# Design review: a nanobody against CowN

The target was the N(2)-fixation sustaining protein CowN from Cyanophyceae.

Target sequence: MSQQNINRYISFEGTDCEEKSCRIIDYIKQYIENPPHPSRWSNYFRDKLESSLALGQDELFVVCSQMNNVRSLFREYKNTEALNLLEQVEEDCC

Starting nanobody, numbered sequentially along the chain: QVQLVESGGGSVQAGGSLRLSCAASGYIPGISSMAWFRQAPGKGDERVAVIYTFFGVTNYADSVKGRFTISQDNAKNTVYLQMNSLKPEDTALYYCASRQLTPDGKLTYNWGQGTQVTVSS

Here is the predicted structure of the unmutated complex.
Amino acid sequence: MSQQNINRYISFEGTDCEEKSCRIIDYIKQYIENPPHPSRWSNYFRDKLESSLALGQDELFVVCSQMNNVRSLFREYKNTEALNLLEQVEEDCC
Amino acid sequence: QVQLVESGGGSVQAGGSLRLSCAASGYIPGISSMAWFRQAPGKGDERVAVIYTFFGVTNYADSVKGRFTISQDNAKNTVYLQMNSLKPEDTALYYCASRQLTPDGKLTYNWGQGTQVTVSS
């Protein structure tokens, strides 16, 4: 995510795609911390997010490049709200 | 809302070291990253370091790699910037910023007032 040209005397909201992708990542974090049951997808995403962020890739980049894997994680945990949000991101932001 | 207060700035000779602190207070949950920016006279803002608080992953501007280190305390309420091998071109106002996903799903950015660092030759 870029923070260039940010006015440091005011707060501002991120873009719609930034917000939605960060919400997707927040669901993934919750599953990493408190998985309802063991899943190879949650272990996969801990490693993937760590490496991607270390390379400077932002949340939107990761979500778009990992769309099918994120969908599989959300389907495994039957999170309909996260699945609906993911489809919005795929359609509007990727 | 998150409030950020920087400290640790000052004057130092080239080759010296300083350690900056950024203390976060107020509503802390949902902070996804914290960063240090600097603004040198007559120049735009540069993000010098970022830490992603959940993952502990860091990233640095090329201009400071190997000399600066960002870190966070165990409670994740304070981040530090250890600045070694300081050069006159590091002279700037240093400020921290946080990125937060609030409970209502909004992504917001907050900024501190900054702390001055002056490096003399």

All structures and effects on binding described here were computed by a structure prediction model, and none was measured in a laboratory.

## 1. Y52N

The first candidate carried Y52N in CDR2, and the predicted effect was negative. The binder's Tyr52 had rested against target Leu53, whereas with asparagine the nanobody could not be placed reliably. A short polar amide probably covered the leucine less well than an aromatic ring. The starting sequence remained the working design.

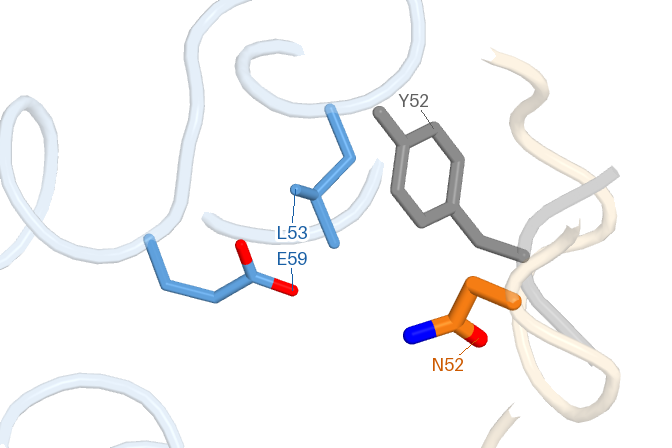
Y52N is shown near target Leu53 and Glu59, with the old side chain gray, the new one orange and target residues blue. Here and below, any dashes link polar atoms that lie close in one sampled model; the text counts only contacts that most of the models share.

## 2. Y109Q

Y109Q in CDR3 had a negative predicted effect. The binder's Tyr109 had lain against target Phe12, shared a backbone hydrogen bond with it, and hydrogen-bonded to target Glu18. Glutamine left the binding mode uncertain, perhaps because it can donate a hydrogen bond but lacks tyrosine's reach and flat surface.

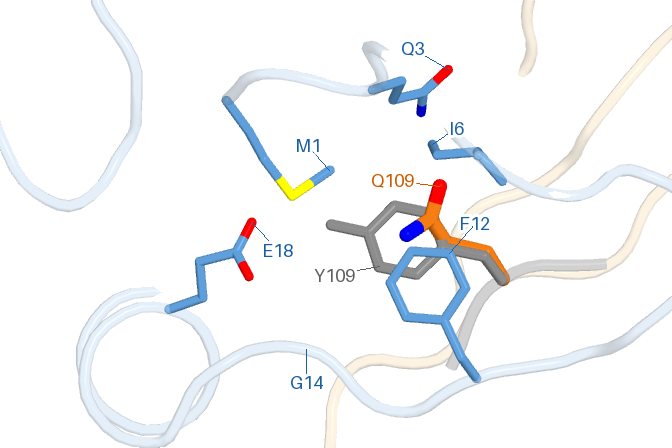
Y109Q is overlaid on the earlier pose, near target Phe12, Gly14 and Glu18.

## 3. L107H

With L107H in CDR3, the predicted effect was negative. The binder's Leu107 had nestled against Glu18, Glu19 and Cys22 on a target helix, with backbone hydrogen bonds to target Gly14 and Glu19. No dependable complex emerged with histidine, whose rigid, polar ring may have fitted that patch poorly.

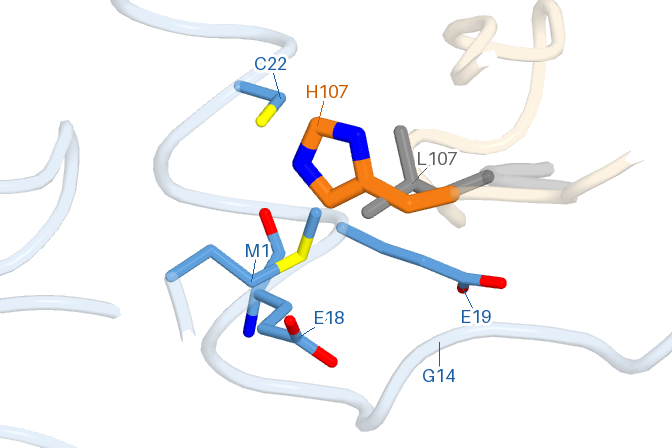
L107H is set on the earlier pose beside target Glu18, Glu19 and Cys22.

## 4. K106R and Y109A

This candidate paired K106R with Y109A in CDR3, for a strongly negative predicted effect. The binder's Lys106 had only grazed target Glu19, while Tyr109 had engaged target Phe12 and Glu18. The new interface was unresolved. Loss of the ring seemed a likelier cause than the charge-preserving swap, though the two were not separated.

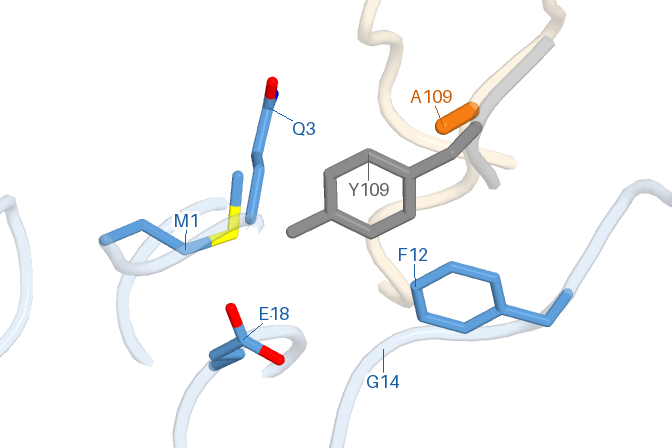
Y109A appears on the earlier pose with target Phe12, Gly14 and Glu18.

## 5. Y109N

The predicted effect of Y109N alone was strongly negative. The tyrosine's contacts with target Phe12 and Glu18 gave way to an uncertain placement of the whole binder. Asparagine is one carbon shorter than glutamine, so poorer reach may explain why it fared worse.

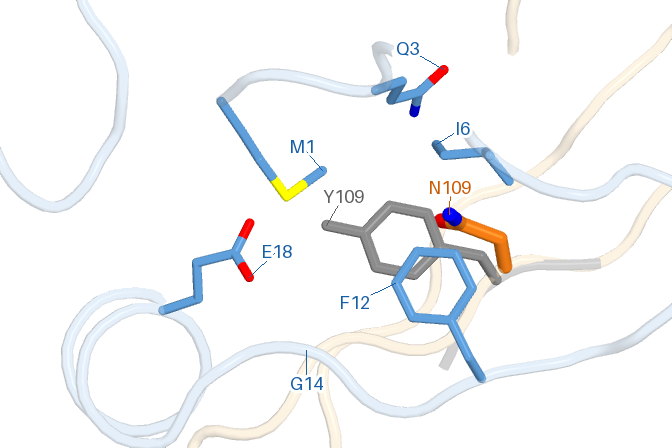
Y109N is superimposed on the earlier pose near target Phe12 and Glu18.

## 6. T58M

T58M in CDR2 was essentially neutral in the prediction. The binder's Thr58 had brushed target Ala54, and methionine found no consistent partner. The nanobody shifted, bringing its Ser32, Phe55 and Leu101 against target Asp26, Ile25 and Tyr27, respectively. These added contacts brought no clear benefit, and the substitution was not kept.

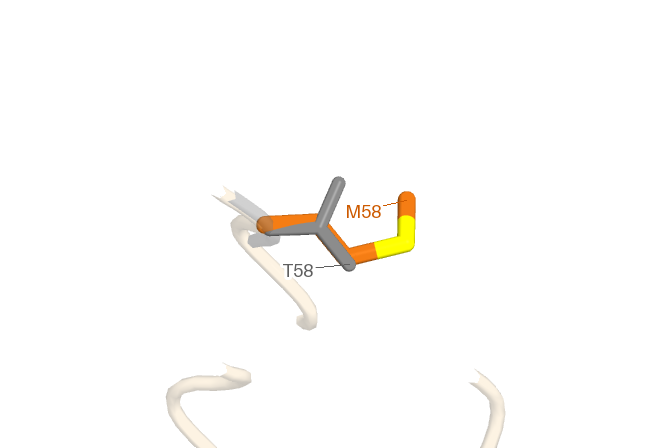
T58M is shown with the old binder laid onto the new pose and no target residue close enough to draw.

## 7. V57I and Y109G

Combining V57I in CDR2 with Y109G in CDR3 gave a sharply negative predicted effect. The binder's Val57 had sat against target Glu50, Leu53 and Ala54. Isoleucine added bulk there, while glycine removed the side chain that had met target Phe12 and Glu18. No trustworthy arrangement remained, and earlier results suggested that losing Tyr109 could have been enough.

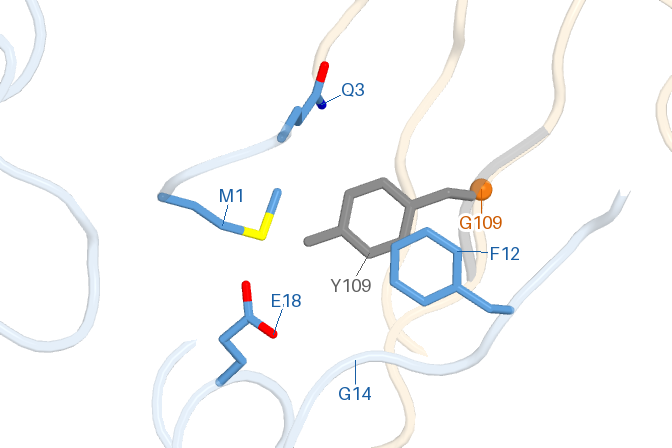
Y109G is drawn on the earlier pose with target Phe12, Gly14 and Glu18.

## 8. F54K and Y109T

For F54K in CDR2 together with Y109T, the predicted effect was strongly negative. The binder's Phe54 had leaned on target Lys29 and Glu33. A lysine there might pair with the glutamate, but might also be repelled by the target's lysine. With the complex unresolved and Tyr109 gone too, the share of each substitution was unknown.

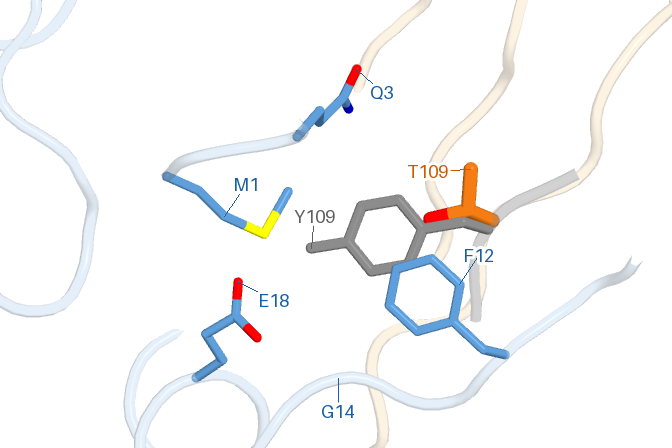
Y109T is overlaid on the earlier pose beside target Phe12 and Glu18.

## 9. F54R and K106N

F54R and K106N together had a large negative predicted effect. The binder lost the ring that had covered target Lys29 and Glu33, along with the positive charge near target Glu19, and its position became uncertain. Since Tyr109 was intact, at least one of these two positions mattered, plausibly Phe54 with its closer contact.

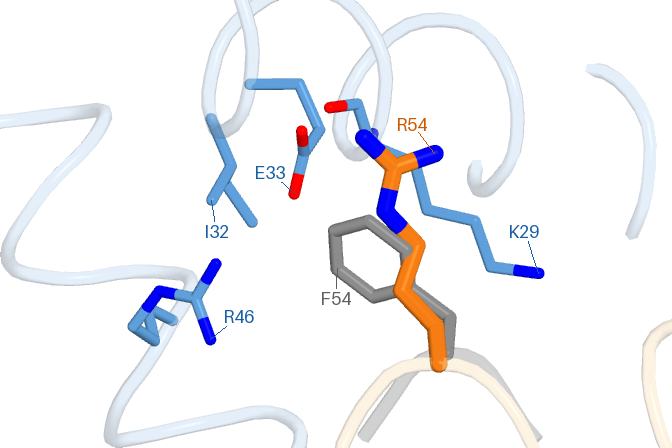
F54R is placed on the earlier pose among target Lys29, Ile32, Glu33 and Arg46.

## 10. R99Q

R99Q in CDR3 proved strongly negative in the prediction. The binder's Arg99 had formed a salt bridge with target Glu59, and the shorter, neutral glutamine yielded no reliable complex. This suggested that a long, positively charged side chain helped anchor the loop to the acidic surface.

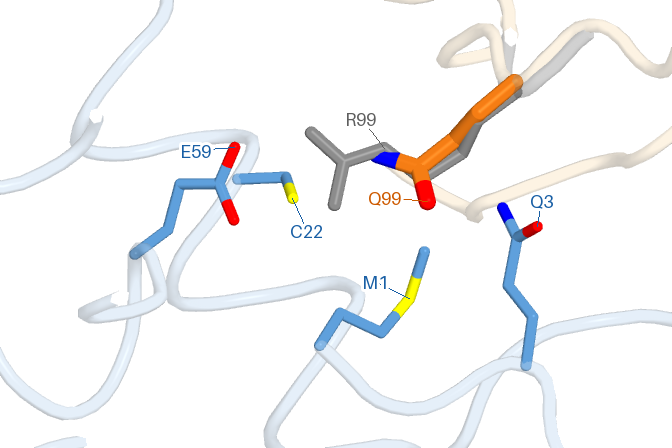
R99Q is shown on the earlier pose near target Cys22 and Glu59.

## 11. I28T and S32N

Two CDR1 substitutions, I28T and S32N, had a positive predicted effect. Binder position 28 made no lasting target contact before or after. Ser32 had lightly touched target Lys29, and Asn32 extended that faint contact to target Cys22 and Glu59.

The nanobody also shifted, and its Arg99 gained a salt bridge with target Glu18. Better charge pairing may have driven the improvement, but neither substitution could be credited alone. Both entered the working design.

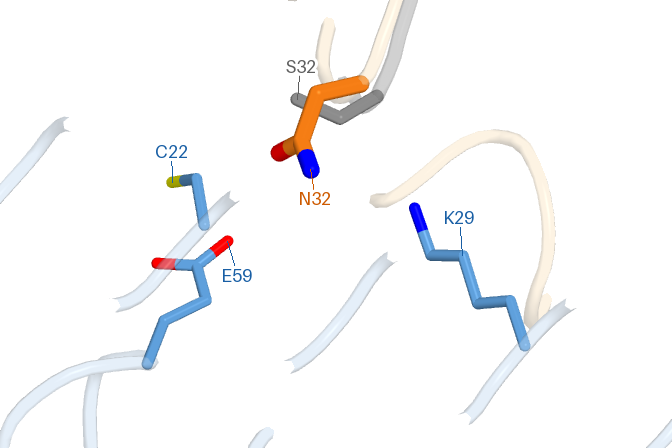
S32N is shown with target Cys22, Lys29 and Glu59.

## 12. V57A

The predicted effect of V57A in CDR2 was strongly positive. Alanine met the same target residues as valine had: Glu50, Leu53 and Ala54. Elsewhere, the binder's Phe55 gained contact with target Ile25 and lost it with Glu50, while the binder's Leu101 reached target Cys22.

The smaller side chain may have let CDR2 settle more comfortably against the helix, improving nonpolar packing nearby. The Ile25 contact was unlikely to be the whole explanation, since it had also appeared with the neutral T58M. V57A joined I28T and S32N in the working design.

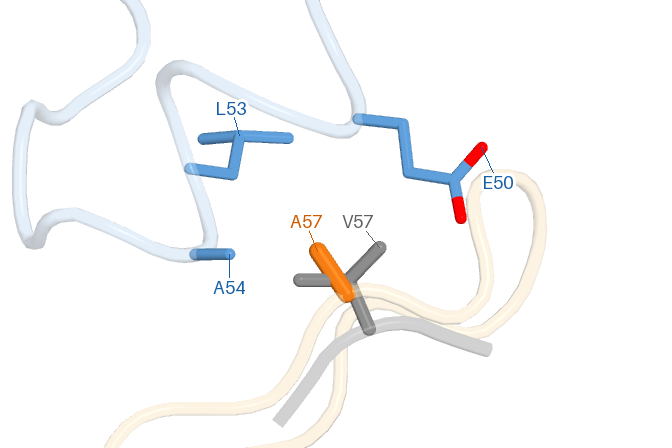
V57A is shown against target Glu50, Leu53 and Ala54.

## 13. G105P

Against the updated working design, G105P in CDR3 had a strongly negative predicted effect. The binder's Gly105 had only skimmed target Glu19 and Arg23, so lost contacts hardly explained why the binding mode became uncertain. Proline may have forbidden a loop shape that glycine allowed.

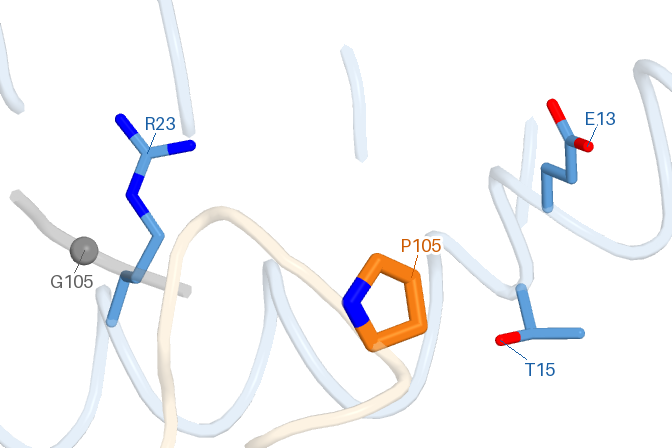
G105P is laid onto the earlier pose near target Glu13, Thr15 and Arg23.

## 14. R99I and G105F

The CDR3 pair R99I and G105F was heavily negative in its predicted effect. Isoleucine could not replace Arg99's salt bridges to target Glu18 and Glu59, and phenylalanine added a large ring where glycine had passed close to target Glu19 and Arg23. Either change could have accounted for the lack of a credible complex.

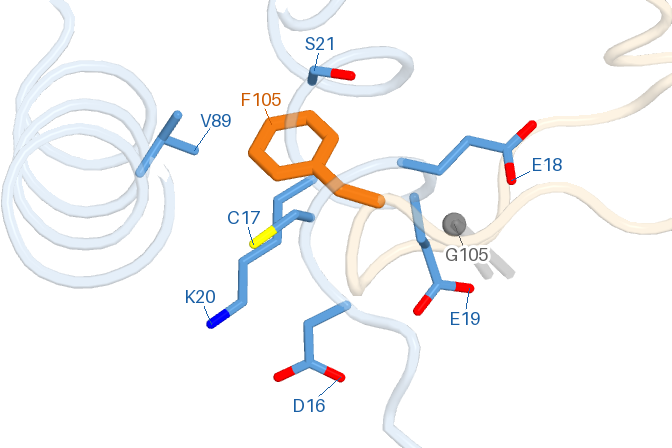
G105F appears on the earlier pose with target residues including Asp16, Glu18, Glu19 and Val89.

## 15. F55D and A57H

With F55D and A57H in CDR2, the predicted effect was strongly negative. The binder's Phe55 had occupied a largely nonpolar patch formed by target Ile25, Lys29, Leu49 and Leu53, where burying an aspartate would probably be costly. Histidine added bulk where alanine had fitted against target Glu50, Leu53 and Ala54. The interface was unresolved, and both substitutions were plausible causes.

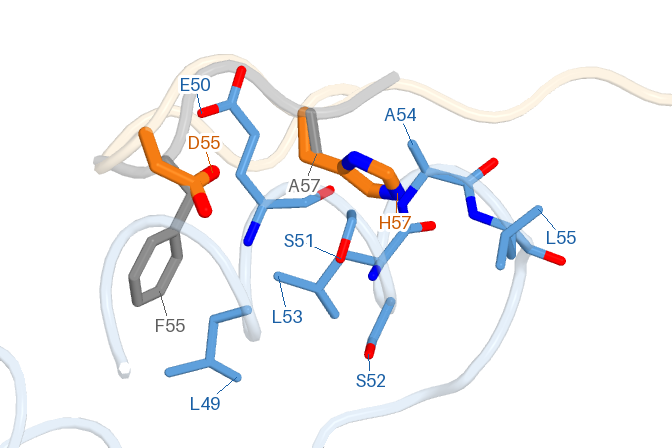
F55D and A57H are overlaid on the earlier pose along target Leu49 to Leu55.

## 16. Y52M and K106D

Y52M combined with K106D produced a large negative predicted effect. Methionine removed the binder's ring from target Leu53, and aspartate put a negative charge at a position that had been near target Glu19. Poorer packing, charge repulsion or both may have prevented a well-defined complex.

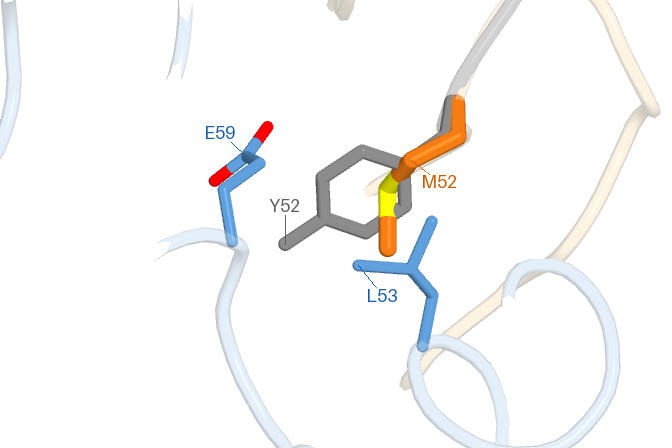
Y52M is set on the earlier pose beside target Leu53 and Glu59.

## 17. Y109S

For Y109S, the predicted effect was strongly negative. In this working design, the binder's Tyr109 hydrogen-bonded to target Glu18 but no longer rested on target Phe12. Serine nevertheless left the nanobody without a reliable placement, probably because its hydroxyl sits too near the backbone to reach the glutamate.

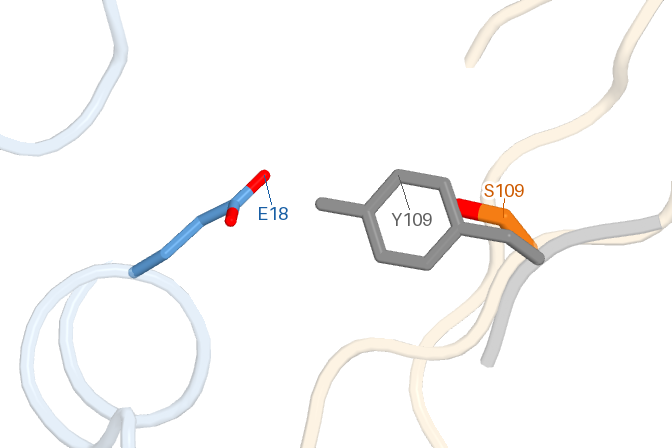
Y109S is drawn on the earlier pose with target Glu18.

## 18. Y52W

Y52W left predicted binding about unchanged. Tryptophan kept the contact with target Leu53 and added a hydrogen bond to target Glu59, while the binder's Leu101 lost contact with target Cys22. The gain and loss may have offset each other. A second aromatic residue thus appeared acceptable here, but the working design kept tyrosine.

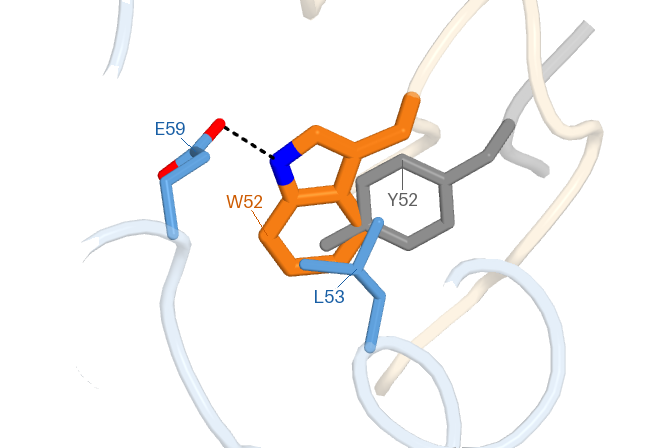
Y52W is shown with target Leu53 and Glu59.

## 19. Y109N

Y109N, now made alongside the retained I28T, S32N and V57A, again had a strongly negative predicted effect. Tyrosine had hydrogen-bonded to target Glu18, and asparagine gave no settled binding mode. The improvements elsewhere had apparently not relieved the dependence on Tyr109.

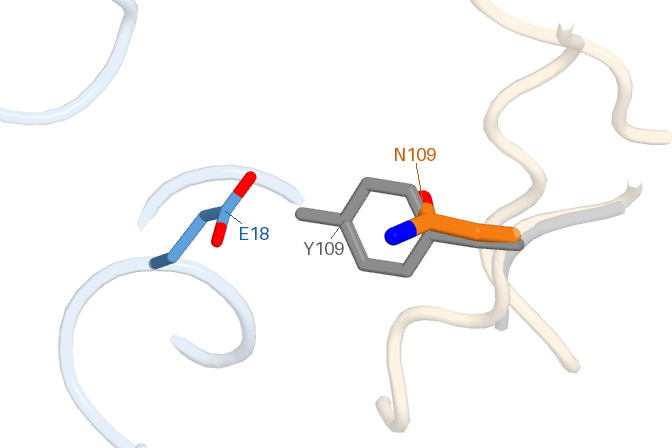
Y109N is superimposed on the earlier pose beside target Glu18.

## The final design

The best design was candidate 12, carrying I28T, S32N and V57A. Relative to the start, the predicted effect was strongly positive, and the interface was modelled with confidence.

Final sequence: QVQLVESGGGSVQAGGSLRLSCAASGYTPGINSMAWFRQAPGKGDERVAVIYTFFGATNYADSVKGRFTISQDNAKNTVYLQMNSLKPEDTALYYCASRQLTPDGKLTYNWGQGTQVTVSS

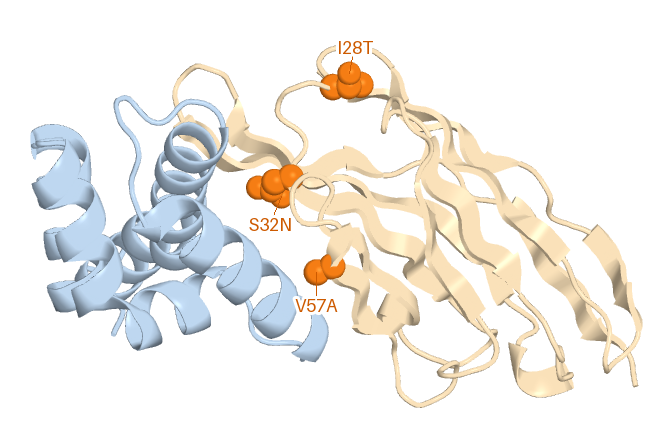
The final complex is shown with the target pale blue, the binder pale orange and the side chains changed by I28T, S32N and V57A as orange spheres.

## What CowN wants from a binder

The predictions favored a CDR2 that laid aromatic rings on the target's helices. Tyrosine or tryptophan suited binder position 52, against target Leu53. The binder's Phe54 covered target Lys29, Ile32 and Glu33, and its Phe55 covered target Ile25, Lys29, Leu49 and Leu53, although both were replaced only in paired substitutions. Beside these rings, a small alanine was preferred at position 57, and the binder's Asn59, never varied, hydrogen-bonded to the backbone of target Ala54.

In CDR3, the predictions favored Arg99 to pair with target Glu18 and Glu59, Tyr109 to reach target Glu18, and Leu107 to lie against target Glu18, Glu19 and Cys22. The binder's Leu101, also never varied, added packing on target Cys22, Arg23 and Asp26. Glycine was best left at position 105, and in CDR1, Thr28 and Asn32 were favored as a pair.

The clearest changes to avoid were shortening Tyr109, neutralizing Arg99, and introducing asparagine at 52, proline at 105 or histidine at 107. On the weaker evidence of paired substitutions, the predictions also disfavored charged residues at 54 or 55, bulk at 57 or 105, and an acidic residue at 106.